The target is a protein annotated as UDP-glucose 4-epimerase, possibly a single domain of it: MAIKRLLVTKAAAEVIEQLKKENGELVFNQSGGCCDGTAPMCYAKSDFYVPSRNVKMGEICGCEFFIDKEQFEYFRHTEITIDVKEEKAAFGNSFSLEIDLGYQFITKSRIFTDEEYKEIEKDNL

The binder is a nanobody, numbered sequentially along its chain, which starts as: QLQLVESGGGLVQAGGSMRLSCAASRNIEYYGAGWHRQAPGKQRELVAKIGIRRITYADSVKGRFTISRDNTKNTVYLQMNSLKVEDTAVYYCAAWDFADAPLYWGQGTQVTVSS

Structure prediction before any mutation:
Amino acid sequence: MAIKRLLVTKAAAEVIEQLKKENGELVFNQSGGCCDGTAPMCYAKSDFYVPSRNVKMGEICGCEFFIDKEQFEYFRHTEITIDVKEEKAAFGNSFSLEIDLGYQFITKSRIFTDEEYKEIEKDNL
Amino acid sequence: QLQLVESGGGLVQAGGSMRLSCAASRNIEYYGAGWHRQAPGKQRELVAKIGIRRITYADSVKGRFTISRDNTKNTVYLQMNSLKVEDTAVYYCAAWDFADAPLYWGQGTQVTVSS
Repeated sequence: MAIKRLLVTKAAAEVIEQLKKENGELVFNQSGGCCDGTAPMCYAKSDFYVPSRNVKMGEICGCEFFIDKEQFEYFRHTEITIDVKEEKAAFGNSFSLEIDLGYQFITKSRIFTDEEYKEIEKDNL
Repeated sequence: QLQLVESGGGLVQAGGSMRLSCAASRNIEYYGAGWHRQAPGKQRELVAKIGIRRITYADSVKGRFTISRDNTKNTVYLQMNSLKVEDTAVYYCAAWDFADAPLYWGQGTQVTVSS
């Protein structure tokens, strides 16, 4: 089975599919932050201009997922899984679309084994 | 550093109209922007938000309020029509950097709707 850097849980995928129905095409962008939080942000594609310094890290549910190029260098050895939690108190505090449904996307990560990393690098060449 | 300054609040009779303005200290063309409000004893709530194209309203203001922006003036507006006593609150301008996700707030402007 091919090794993938970017994964999504079933729960998050269900929320993403609902958001597609309500908003059309979506895009994900990993927020930059030095101190207390990087988070996966989900926007309508028409509302997001990809910064020139950002690169595509992968796709989830057919939606492109972008990250700052320098930030990505810190994640090169990392598997990232997008999950979701209920978060009703955050309404209005974010432009991420899932907030309007009472959810918040979150990341879970692990470091690839050396074998996995060698495999993932072959696929990118 | 982004600064936001609201203006246009004041006293208005129920059924009346009022327009709020939010001046940004620099170009916010690629930011989201919005208006929130906080009535006495309540939590701050979203009133309206505007991205590059998408506009979202709270159900309580749909059809009565219109959010807009003029990027040449770095200004966001809230046109409030058919005002009700329950619209009384401090109104806050917000801006949102989509890339880095920080939320910037203005100082607020009081809107008071009298019966």

The site spans target strand residues N29, M41 and Y43, helical N23, D47 and D100, and loops bearing F48, Y49 and F95. Nothing here is measured: all structures and binding outcomes are computed. Each round mutates the parent sequence, the best design so far, and only improvements carry forward.

Problem: Binder Y30 rests against target Y49, while binder K49 touches target F95 and salt-bridges target D100. Would Y30I with K49L be preferred over the parent sequence?

Solution: No, the parent is predicted to bind far better. The variant has no reliable placement, perhaps because leucine cannot replace the charge pair.

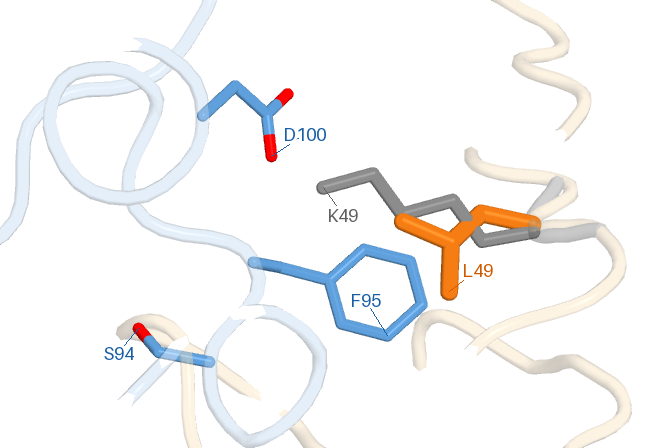
K49L overlaid on the parent pose near target S94, F95 and D100, with the old side chain gray, the new orange and target residues blue. Dashes in these pictures mark polar contacts in a single prediction; only those that persist from model to model count as bonds in the text.

Problem: Binder Y30 touches target Y49, and binder A99's backbone hydrogen-bonds to target N29. How do Y30L and A99F affect complex formation?

Solution: It is predicted to be disfavoured. No convincing pose emerges; phenylalanine may be too bulky here.

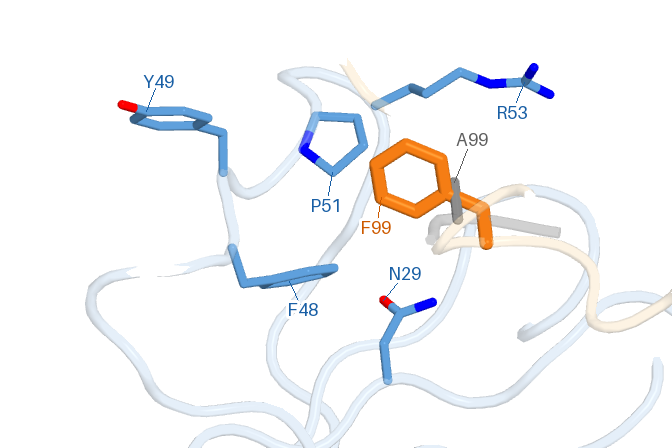
A99F beside target N29, F48, Y49 and P51.

Problem: Binder Y30 meets target Y49, while binder F98 nestles against target Y43 and F48. Y30N with F98L: keep or toss?

Solution: Keep; predicted binding improves, making this the parent sequence. Both residues retain those contacts, leucine adds target F95, and binder K49 gains a hydrogen bond to target S94's backbone. Closer packing may help, though neither mutation earns sole credit.

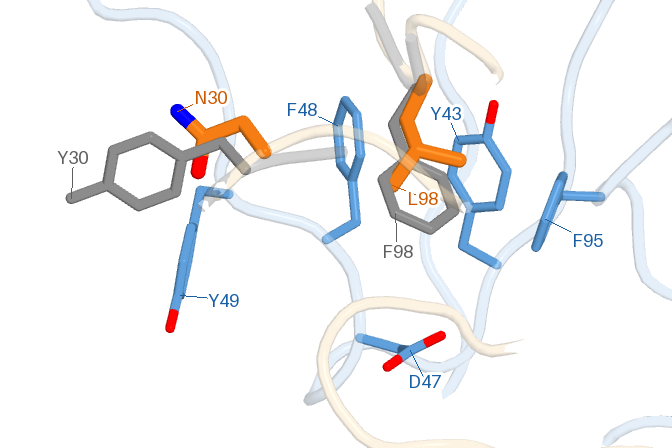
F98L and Y30N with target Y43, F48, Y49 and F95.

Problem: Binder K49 engages target S94, F95 and D100; binder A99 meets target N29, F48 and P51. Do K49Y and A99H improve or spoil binding?

Solution: They are predicted to spoil it badly, leaving no dependable pose. Losing the salt bridge and crowding alanine's space are both plausible causes.

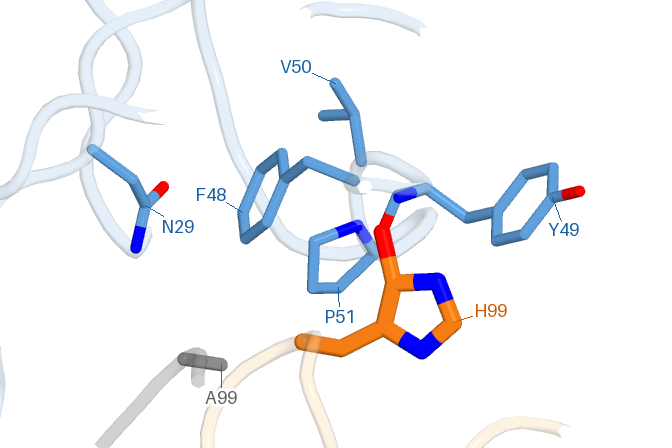
A99H near target N29, F48 and P51.

Problem: Binder G32 and I50 only graze target F95. Would G32I with I50D lose grip?

Solution: Yes, the modelled grip loosens. The nanobody repositions, its I32 meeting target Y74 and H77 and its D50 finding no steady partner. Added bulk or charge may unsettle the original fit.

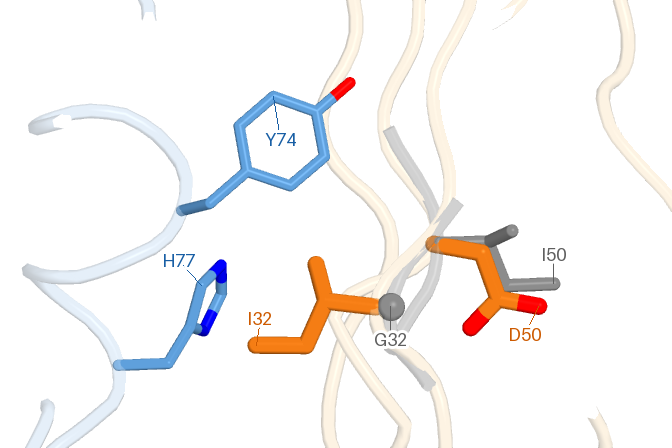
G32I and I50D near target Y74 and H77, with the parent overlaid on the new pose.

Problem: Binder E29 brushes target Y49, and binder I52 lies against target D47, F48 and Y49. Is E29L with I52E going to bind worse?

Solution: Yes, far worse in the prediction, with no credible pose. The new glutamate may repel target D47.

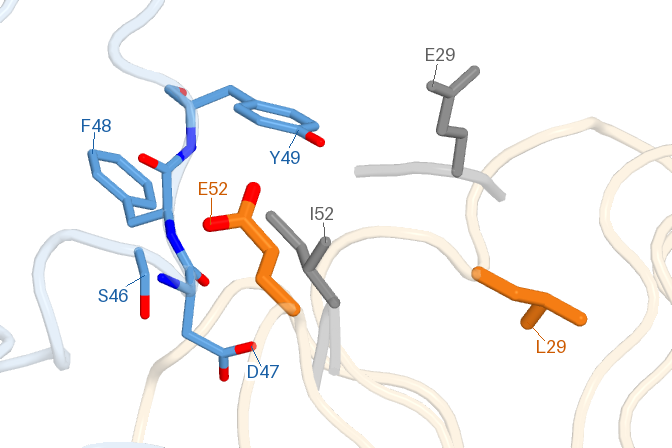
I52E and E29L overlaid on the parent pose beside target D47, F48 and Y49.

Problem: Binder I52 sits against target D47, and binder L98 against target Y43, F48 and F95. Would I52D with L98E be preferred?

Solution: No, the parent sequence is expected to bind far better. The variant's placement is uncertain; two carboxylates probably suit this acidic, aromatic patch poorly.

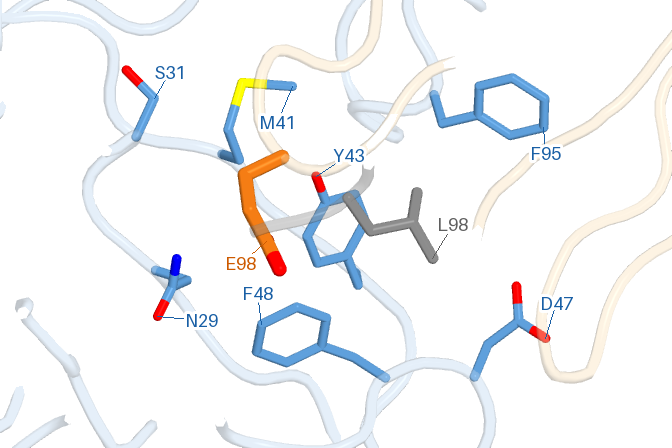
L98E overlaid on the parent pose among target Y43, D47, F48 and F95.

Problem: Binder G32 skims target F95, while binder L98 contacts target Y43, F48 and F95. What do G32L and L98F do to complex formation?

Solution: It is predicted to be strongly disfavoured, with no trustworthy pose. Since the starting binder accommodates F98, suspicion falls on replacing the tiny glycine.

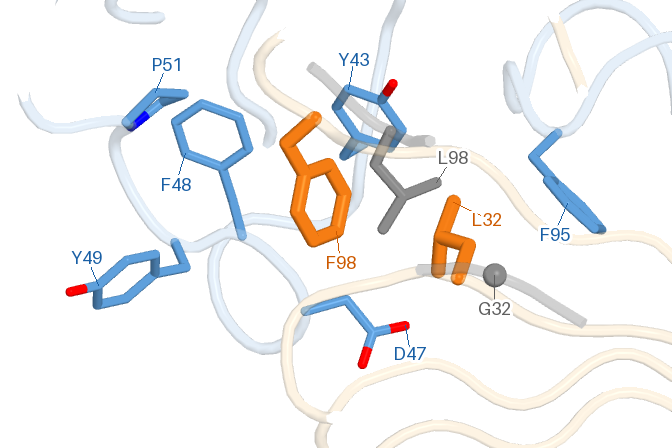
L98F and G32L with target Y43, F48 and F95.

Problem: Binder L98 touches those same target rings, and binder P102 has no lasting contact. L98F with P102R: keep or toss?

Solution: Keep; computed binding improves, and this becomes the parent sequence. Binder F98 adds target D47 to its neighbours, and binder W96 and A101 gain packing against target Y43 and M41 respectively, though CDR2 loses some contacts. The larger ring may fill the patch better. Binder R102 finds no steady partner, so contacts cannot explain any contribution from it.

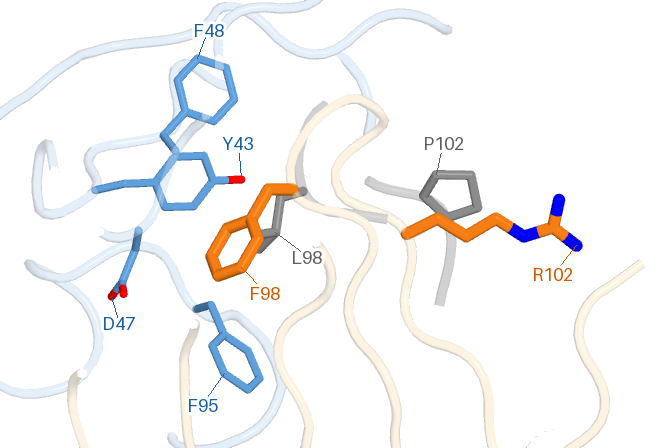
L98F and P102R with target Y43, D47, F48 and F95.

Problem: Binder I50 and G51 lightly touch target F95, and the glycine also grazes target D47. Do I50W and G51L improve or spoil binding?

Solution: They are predicted to spoil it severely. The pose changes, putting binder L51 against target Y74 and H77 and leaving the tryptophan unengaged. The original arrangement may lack room for them.

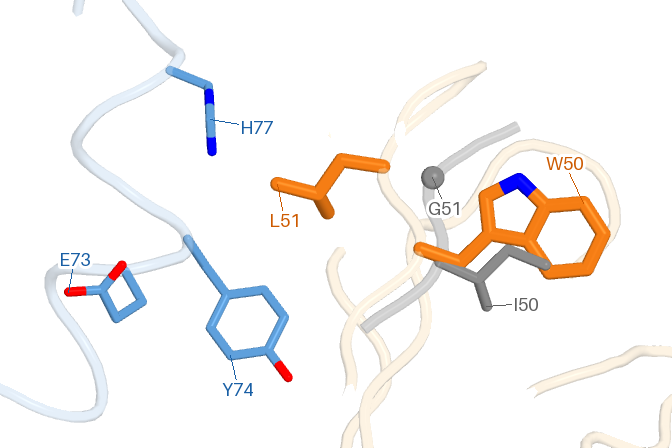
G51L and I50W near target E73, Y74 and H77, with the parent overlaid on the new pose.

Problem: Binder N30 touches target Y49, binder F98 the aromatic patch, and binder L103 target N93. Would N30R, F98K and L103I together lose grip?

Solution: Yes, the predicted grip loosens. Arginine keeps target Y49 and lysine salt-bridges target D47, but isoleucine disengages and binder W96 loses packing against target M41 and Y43. The new charge pair may not repay the lost nonpolar contact.

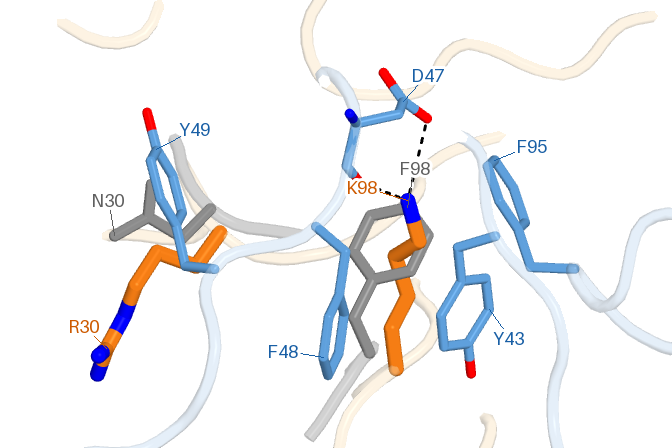
F98K and N30R beside target Y43, D47, F48 and Y49.

Problem: Binder R54 contacts target N23, A44 and D47; binder W96 spans target M41, Y43, S94 and F95. Is R54H with W96H going to bind worse?

Solution: Yes, it is modelled to bind worse. Binder H54 and H96 hydrogen-bond to target N23 and Y43 respectively, but touch less of the site, and binder F98 loses its backbone bond to target Y43. Reduced coverage is a likely cause.

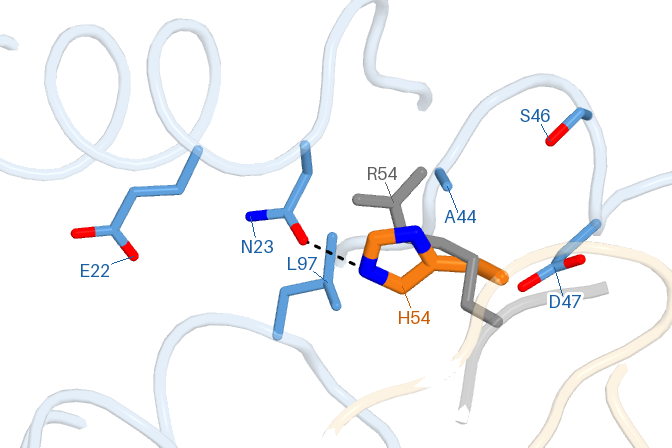
R54H near target N23, A44 and D47.

Problem: Binder T56 scarcely reaches target D100, while binder F98 occupies the aromatic patch. Would T56K with F98R be preferred?

Solution: No, the parent sequence is predicted to bind far better. Lysine salt-bridges target D100, but arginine gives up target F95 and the backbone bond to target Y43, and binder H36 releases target G92. These losses probably outweigh the gain.

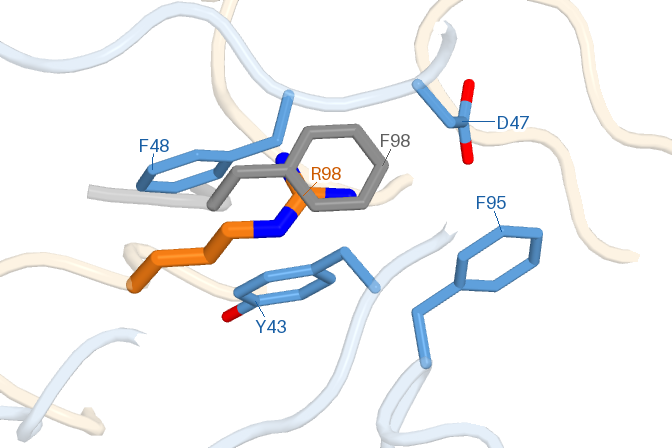
F98R among target Y43, D47, F48 and F95.

Problem: Binder I52 and R53 bond through their backbones to target D47, the isoleucine also touches target Y49, and binder D100 brushes target S31. How do I52K, R53K and D100S affect complex formation?

Solution: It is predicted to be favoured, so all three enter the parent sequence. Binder K52 holds target D47 but not Y49, binder K53 only grazes that aspartate, and binder S100 gains a backbone hydrogen bond to target S31. That bond, or extra positive charge near an acidic surface, may help.

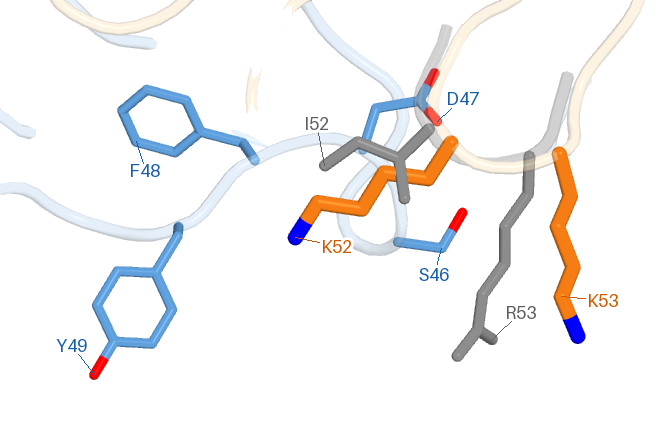
I52K and R53K beside target S46, D47, F48 and Y49.

Problem: Binder G51 skims target D47 and F95; binder W96 packs broadly and hydrogen-bonds to target Y43. G51Y with W96F: keep or toss?

Solution: Toss; predicted binding worsens greatly, with no reliable pose. Tyrosine may crowd the loop, and phenylalanine lacks tryptophan's hydrogen-bond donor.

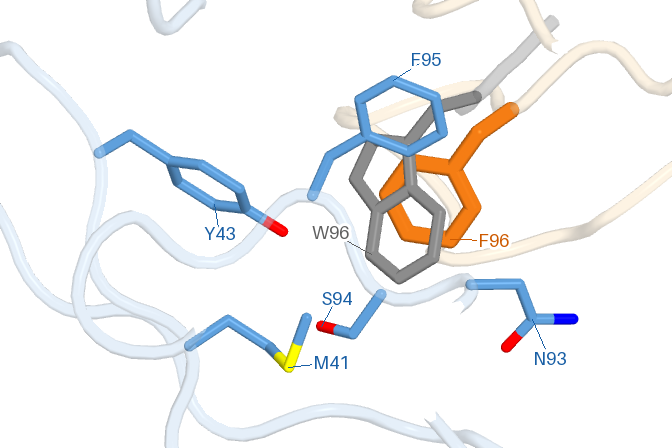
W96F with target M41, Y43, S94 and F95.

Problem: Binder G51 grazes target D47 and F95, and binder T56 brushes target D100. Do G51Y and T56H improve or spoil binding?

Solution: They are expected to spoil it badly, and the placement is uncertain. Every variant enlarging binder G51 fares poorly, suggesting a need for glycine's size or flexibility.

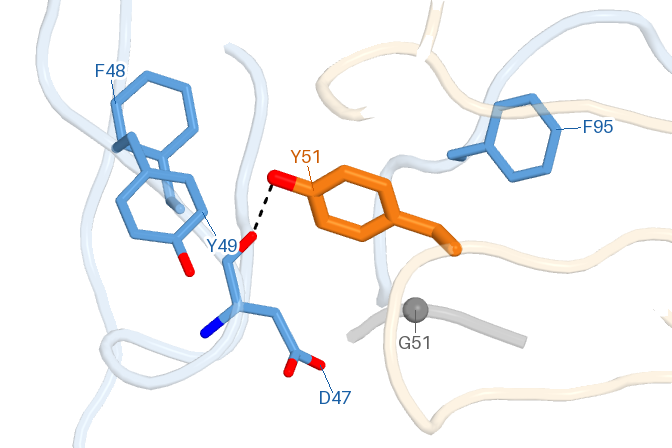
G51Y near target D47, F48, Y49 and F95.

The best design carries Y30N, I52K, R53K, D100S and P102R, with binder F98 restored. It is predicted to bind far better than the start, with moderate confidence in its interface.

Its sequence is: QLQLVESGGGLVQAGGSMRLSCAASRNIENYGAGWHRQAPGKQRELVAKIGKKRITYADSVKGRFTISRDNTKNTVYLQMNSLKVEDTAVYYCAAWDFASARLYWGQGTQVTVSS

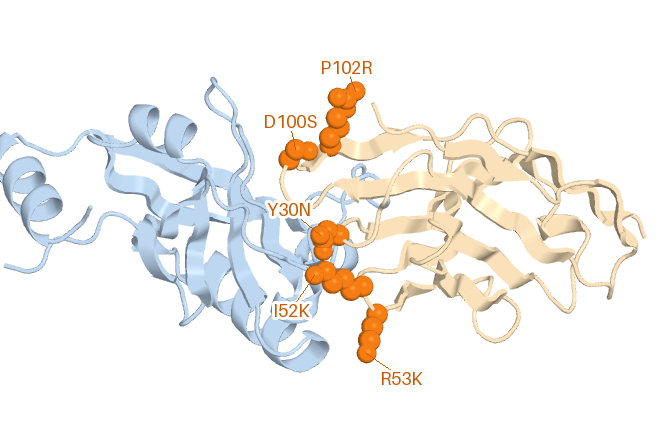
The final complex, with the target pale blue, the binder pale orange and side chains changed from the start as orange spheres.

For this target, the predictions favour a hydrophobic CDR3 core: binder W96 across target M41, Y43 and F95, and phenylalanine or leucine at binder position 98 against target Y43, F48 and F95. Around it, they favour binder K49 paired with target D100, binder H36 bonded to target G92, and binder L103 against target N93. Backbone hydrogen bonds link binder positions 52, 98, 99 and 100 to target D47, Y43, N29 and S31 respectively, with lysine or isoleucine suiting 52 and small side chains suiting 99 and 100.

Because mutations come in groups, single-position lessons remain inferences. In the binder, the predictions discourage bulk at 32, 51 and 99, acids at 52, charge at 98, smaller rings at 96, and trading core packing for a new salt bridge.